Client: My target is a bacterial DUF1273 family protein, possibly just one domain of it: MENEKRLHRCCFTGHRLEKLSLSENEVKHLLEKAIDNAIADGYVTFITGMAKGTDIWAAEIVLEKKKRNDALRLICAIPHPDFEKRRGFFEERRYNRILKNADYVTIISDHYYRACYQKRNEWMVDRSSLVIAV

The starting minibinder is: RAPLLAIYVDVRSGRGITLVDMDDGSRVRIDFEDFDTAEEFVARVREEVPDFEFSDDLLRILAYLFRRR

The two are predicted to dock like this:
Amino acid sequence: MENEKRLHRCCFTGHRLEKLSLSENEVKHLLEKAIDNAIADGYVTFITGMAKGTDIWAAEIVLEKKKRNDALRLICAIPHPDFEKRRGFFEERRYNRILKNADYVTIISDHYYRACYQKRNEWMVDRSSLVIAV
Amino acid sequence: RAPLLAIYVDVRSGRGITLVDMDDGSRVRIDFEDFDTAEEFVARVREEVPDFEFSDDLLRILAYLFRRR
């Protein structure tokens, strides 16, 4: 039943990369603790918004844990096809690796519009019973 | 700036239950049911966890959750 599956889904939200006061390593440490706690509480599906910063880092942690836990699933919810143009080889590679290894990828809108980021967030929250906020 | 906010949403009732991990491993429980508005809920969280900074996205998510319930 969809309601039963939703009880086991978690999504993420955080500050925009430009506004974070914590380093990547500090945020990833917090995220890893939160993800481990969620897994211990029975959460198996993690939904990332793919935004620079928190969302990318959370997705990378889930992918790493999937290597040793076949029950875990990663879902990517992207606001529109041109979301957050990548700069440089390494950042584009991180983004593409996540997409390649995710269990499901959805694009919420076929184009940018002002509310599309909130609609992506609502999509994630409507399908989750846990929000991890950093 | 270390604290996390975990927001548990009860899919059957549409109500949320918030557990906040403190730096020392303790947890604080603040229930959506106790508040009429997202603003009142946010004020209580700020009182209980003064080091947590709300992002714009989180504030909009909370407003959405309060409207939806």
């Amino acid at each position: 039943m969809e309601n039963e599956k939703r009880l086991h889904r978690c999504c993420f939200t955080g500050h925009r990369l430009e506004k974070l006061s914590l380093s990547e390593n500090e945020v990833k440490h917090l995220l890893e603790k939160a993800i481990d706690n969620a897994i211990a509480d029975g959460y198996v599906t993690f939904i990332t918004g793919m935004a620079k910063g928190t969302d990318i880092w959370a997705a990378e942690i889930v992918l790493e844990k999937k290597k040793r836990n076949d029950a875990l699933r990663l879902i990517c919810a992207i606001p529109h096809p041109d979301f957050e143009k990548r700069r440089g080889f390494f950042e584009e590679r991180r983004y593409n690796r996540i997409l390649k290894n995710a269990d499901y990828v959805t694009i919420i809108s076929d184009h940018y519009y002002r509310a599309c980021y909130q609609k992506r967030n609502e999509w994630m929250v409507d399908r989750s019973s846990l929000v991890i906020a950093v | 700036r270390a604290p996390l906010l975990a927001i548990y949403v009860d899919v059957r009732s549409g109500r949320g239950i918030t557990l906040v991990d403190m730096d020392d491993g303790s947890r604080v429980r603040i229930d959506f049911e106790d508040f009429d508005t997202a603003e009142e809920f946010v004020a209580r969280v700020r009182e209980e966890v003064p080091d947590f900074e709300f992002s714009d996205d989180l504030l909009r998510i909370l407003a959405y959750l309060f409207r939806r319930r």

Where does it sit?

Consultant: Its first strand pairs with the target's Ser129 to Ala133 stretch, while its second helix lies along the target helix spanning Gln118 to Asp126. All structures and binding outcomes here are computed, not measured. Each design modifies the best so far, called the reference.

Client: What do the binder substitutions L4Y and R27L do?

Consultant: Predicted affinity rises, making this the reference. Tyr4 keeps leucine's contacts with target Ala34 and Val134 and adds a hydrogen bond to Asn37. That may explain the gain, though position 27 also changes, giving up a faint contact.

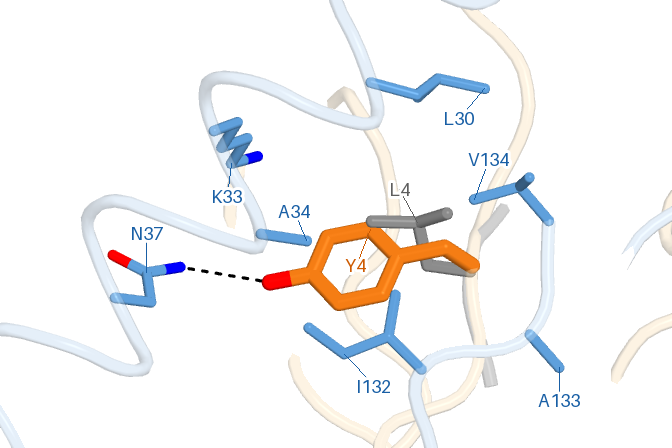
L4Y near target Ala34, Asn37 and Val134, with the old side chain gray, the new orange and the target blue. Each close-up shows one of several predicted models, with close polar atoms joined by dashes; the text counts only contacts that most of the models share.

Client: And L5A, Y8I and V11L?

Consultant: The modelled interaction gets much weaker. Binder position 5 loses its backbone bond to target Ala133, and Ile8 cannot replace tyrosine's hydrogen bond to target Asp41. The strand slides two residues along, pairing Leu11 with target Ser129.

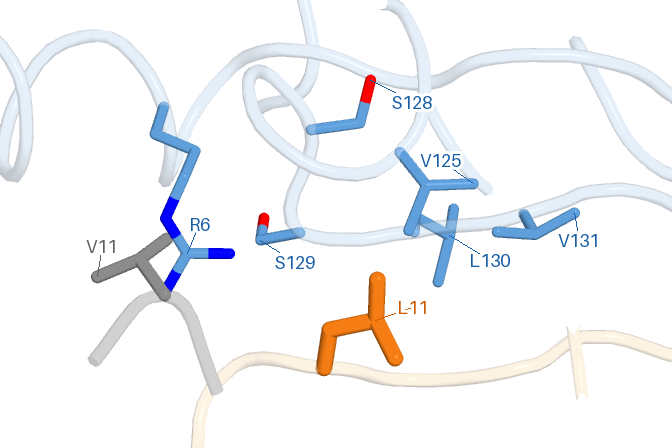
V11L near target Ser128 and Ser129, with the old binder overlaid on the new pose.

Client: What about V11L with R60D?

Consultant: Predicted affinity falls sharply. Leu11 leaves target Arg6 and Leu7 for Ser128 and Ser129, Asp60 loses arginine's contact with target Gln118, and binder Tyr8 releases target Asp41 and Tyr43. Aspartate may also suit this acidic target helix poorly.

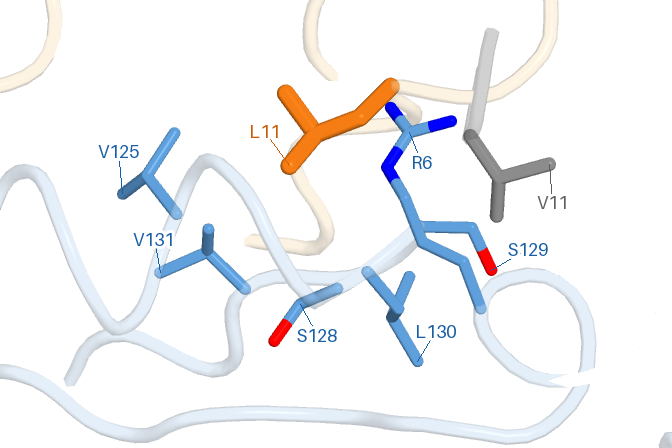
V11L beside target Arg6 and Ser129, with the old binder superimposed on the new pose.

Client: How do R60Q, I61L and R68H fare?

Consultant: They are predicted to destabilize the complex. Binder Ile61 touches target Thr13, Asn121 and Val125; leucine keeps only Val125, suggesting that branching matters. His68 forfeits the salt bridge to target Asp126, and Gln60 only grazes target Gln118.

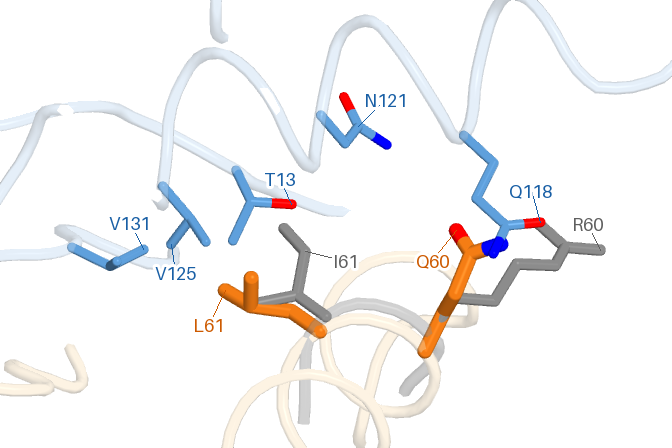
I61L and R60Q near target Thr13, Gln118 and Val125.

Client: A2L and I61P?

Consultant: Predicted affinity drops steeply, and the binder cannot be placed reliably, so its contacts are unknown. Proline lacks a backbone NH and probably disrupts the binder's helix, though A2L isn't tested alone.

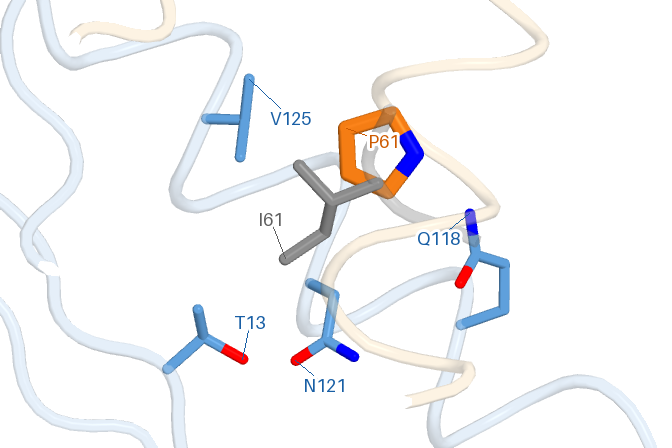
I61P near target Thr13, Asn121 and Val125, with the variant laid onto the earlier pose.

Client: A2I and V9I?

Consultant: Predicted affinity is about unchanged, so neither is kept. Ile2 touches target Leu22 as alanine does. Ile9 retains the backbone bond to target Ser129 and rests against it, with no evident benefit from the extra bulk.

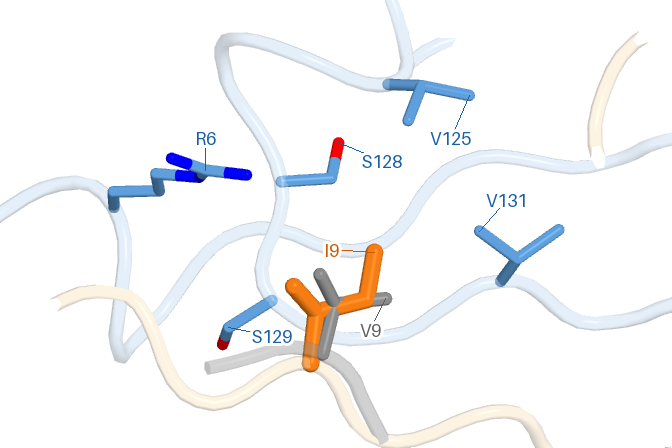
V9I beside target Ser129 and Val131.

Client: Y8E with I61A?

Consultant: The modelled interaction weakens greatly. Glu8 loses tyrosine's contacts with target Asp41 and Tyr43, and Asp41 may repel it. Ala61 seems too short to fill isoleucine's place between target Thr13 and Val125.

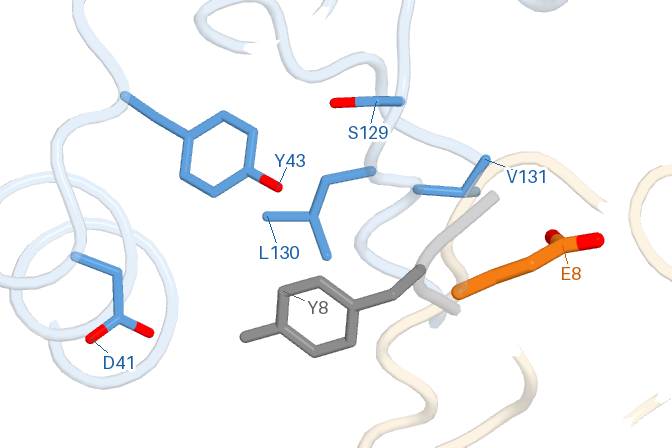
Y8E near target Asp41, Tyr43 and Leu130.

Client: L5V and Y64R?

Consultant: This pair is predicted to destabilize the complex considerably. Val5 keeps its backbone bond, and Arg64 forms salt bridges with target Glu122 and Asp126. However, binder positions 64 and 65 both lose target Val125, suggesting that charge pairing cannot replace nonpolar cover.

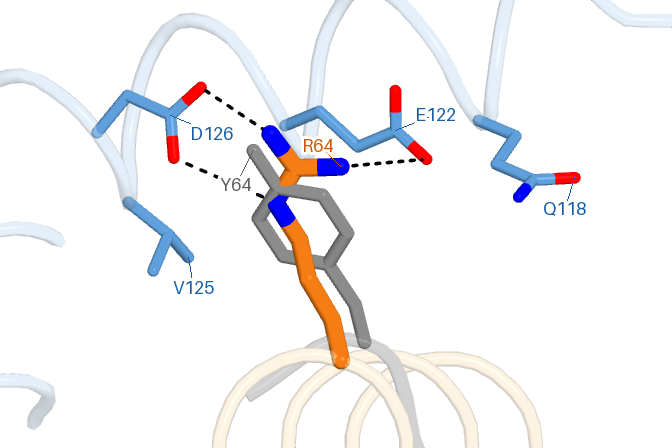
Y64R near target Glu122, Val125 and Asp126.

Client: Y4Q and Y8F?

Consultant: Predicted affinity falls a long way. Gln4 trades target Ala34, Asn37 and Val134 for Leu30. Phe8, lacking the hydroxyl, keeps target Leu130 but loses Asp41 and Tyr43. The strand's backbone bond to target Ala133 also goes.

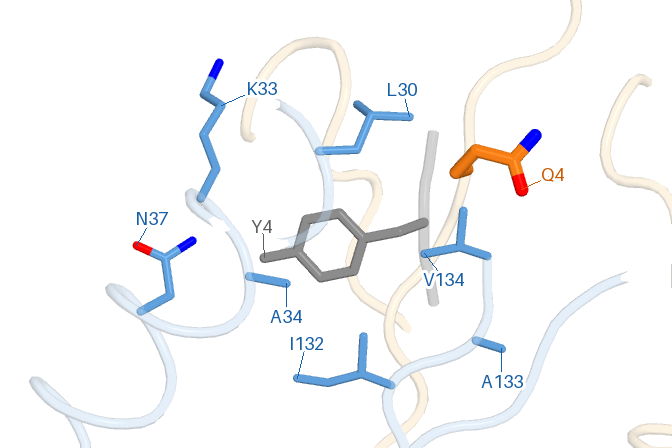
Y4Q near target Leu30, Ala34 and Asn37.

Client: L5Y, Y64N and R68Q?

Consultant: The modelled interaction is far weaker. The binder repositions, with Tyr5 losing its backbone bond to target Ala133. Asn64 and Gln68 both let go of target Asp126, and the small asparagine no longer covers target Val125.

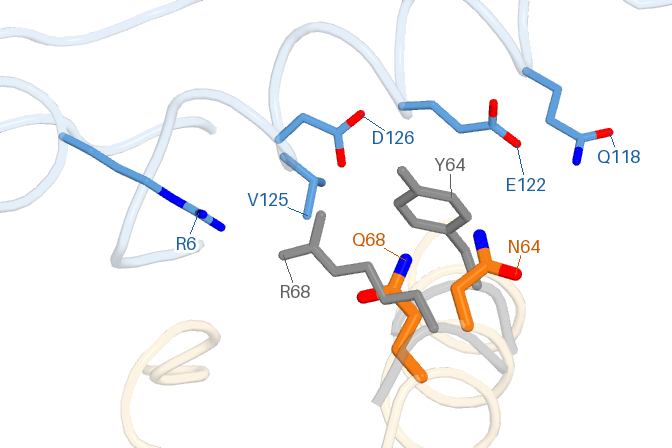
Y64N and R68Q near target Glu122, Val125 and Asp126.

Client: I7T and R60Q?

Consultant: Predicted affinity falls. The strand slips, so Thr7 pairs with target Ala133 instead of Val131. Gln60 gains a hydrogen bond to target Asn121, but binder Tyr4 loses target Ala34 and Asn37, perhaps outweighing it.

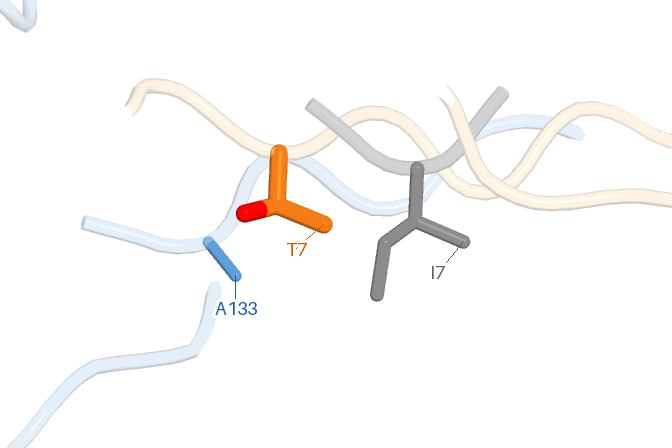
I7T beside target Ala133, with the old binder overlaid on the new pose.

Client: I7W, Y8Q and R67N?

Consultant: These are predicted to destabilize the complex severely. Trp7 loses the backbone bond to target Val131, possibly through its bulk, and Gln8 loses target Asp41 and Tyr43. Asn67 gives up only a faint contact with target Glu122.

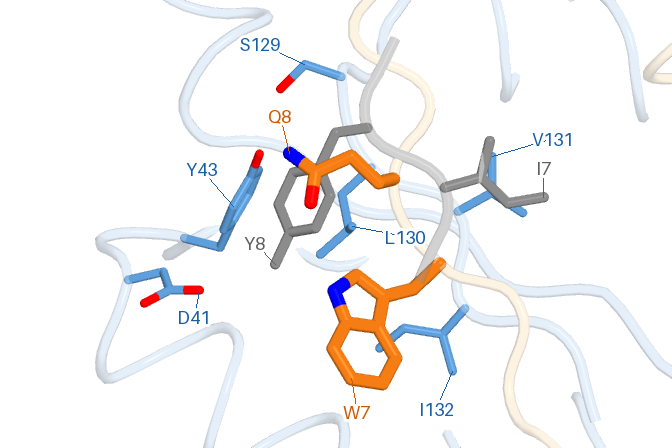
Y8Q and I7W near target Asp41, Tyr43 and Val131.

Client: L5A with L58S?

Consultant: Predicted affinity is much lower. Ala5 loses the backbone bond to target Ala133, while small, polar Ser58 hardly reaches target Thr13 and Ala133, both contacted by leucine. The two leucines may help seat strand and helix together.

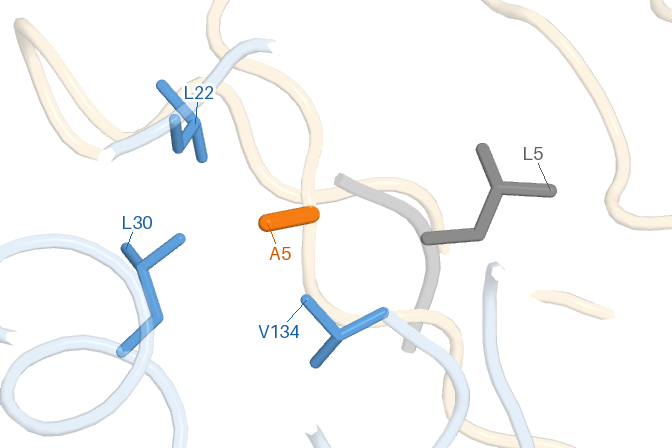
L5A near target Leu30 and Val134, with the old binder superimposed on the new pose.

Client: Y8K and D57M?

Consultant: The modelled interaction gets weaker. Lys8 forms a salt bridge with target Asp41 but lacks the ring's contacts with Tyr43 and Leu130. Met57 sacrifices a salt bridge to target Arg16 for only glancing contacts.

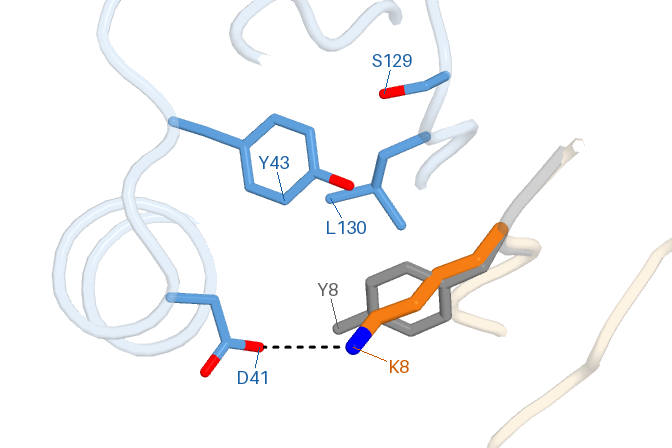
Y8K near target Asp41, Tyr43 and Leu130.

Client: A6L, V11L and R60S?

Consultant: They are predicted to stabilize the complex, and this becomes the reference. The strand shifts, with Leu11 pairing with target Ser129, while Ser60 largely releases target Gln118. Leu6 reaches target Leu30 and Ala34, which alanine does not. Binder Tyr4 moves to target Leu22 and Glu26, and binder Arg1 forms a salt bridge with Glu26. Since V11L and strand shifts also appear in losing designs, Leu6 may be what makes this arrangement favorable, but no design isolates it.

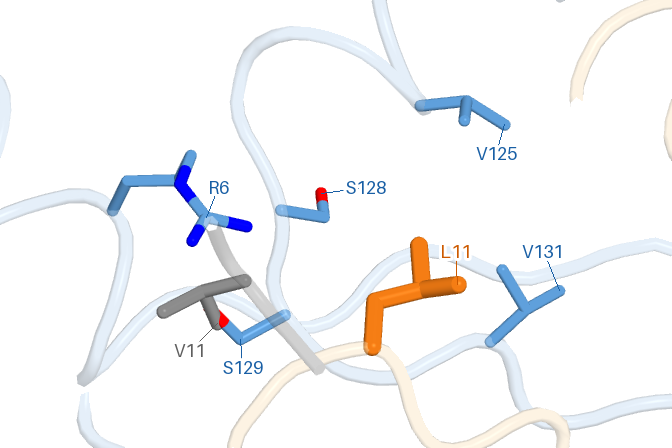
V11L near target Ser129 and Val131, with the old binder overlaid on the new pose.

Client: P3R, Y8I and D57G?

Consultant: Predicted affinity falls heavily. In the new reference, binder Tyr8 touches target Ala34, Leu130 and Ile132 and hydrogen-bonds to Asn37; isoleucine keeps only Leu130. Gly57 loses a hydrogen bond to target Asn121 and may loosen the binder's helix. Arg3 finds no lasting partner, and the binder's contacts with target Glu26 erode.

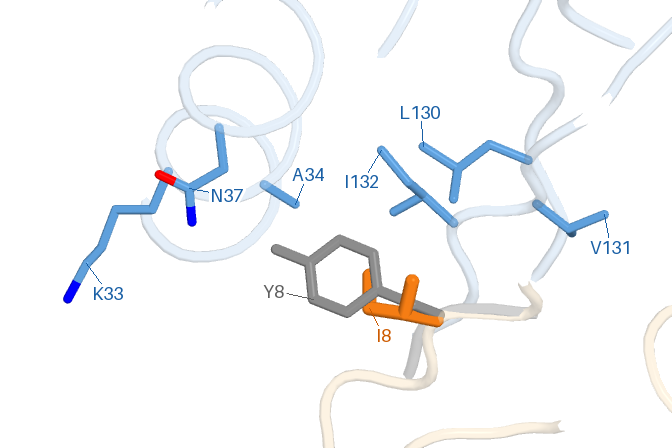
Y8I near target Ala34, Asn37, Leu130 and Ile132.

Client: Which design is best overall?

Consultant: The one carrying L4Y, A6L, V11L, R27L and R60S. Its interface is confidently modelled, and its predicted affinity is far above the starting design's: RAPYLLIYVDLRSGRGITLVDMDDGSLVRIDFEDFDTAEEFVARVREEVPDFEFSDDLLSILAYLFRRR

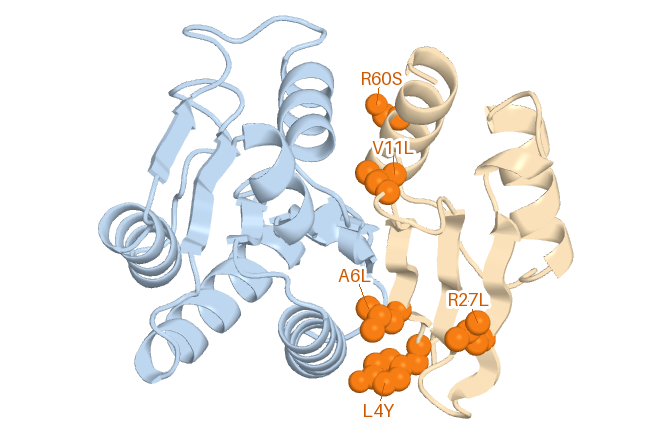
The final complex, target pale blue and binder pale orange, with substituted side chains as orange spheres.

Client: So what does this target want from a binder?

Consultant: The predictions favor a strand whose Ile7, Val9 and Leu11 make backbone bonds to target Ala133, Val131 and Ser129. Beside it, they favor leucine at binder position 6 against target Leu30 and Ala34, and tyrosines at 4 and 8, each combining nonpolar contact with hydrogen bonding.

On the binder's helix, they favor branched, nonpolar Ile61 against target Thr13 and Val125, aromatic Tyr64 over Val125, Asp57 bonding to target Asn121, and Arg67 and Arg68 facing target Glu122 and Asp126. Position 60 can be small.

They argue against replacing binder Tyr8, shrinking Leu5, Leu58 or Ile61, putting proline or glycine in the helix, and trading aromatic contact for a salt bridge. Because the substitutions come in groups, each single-position preference remains an inference.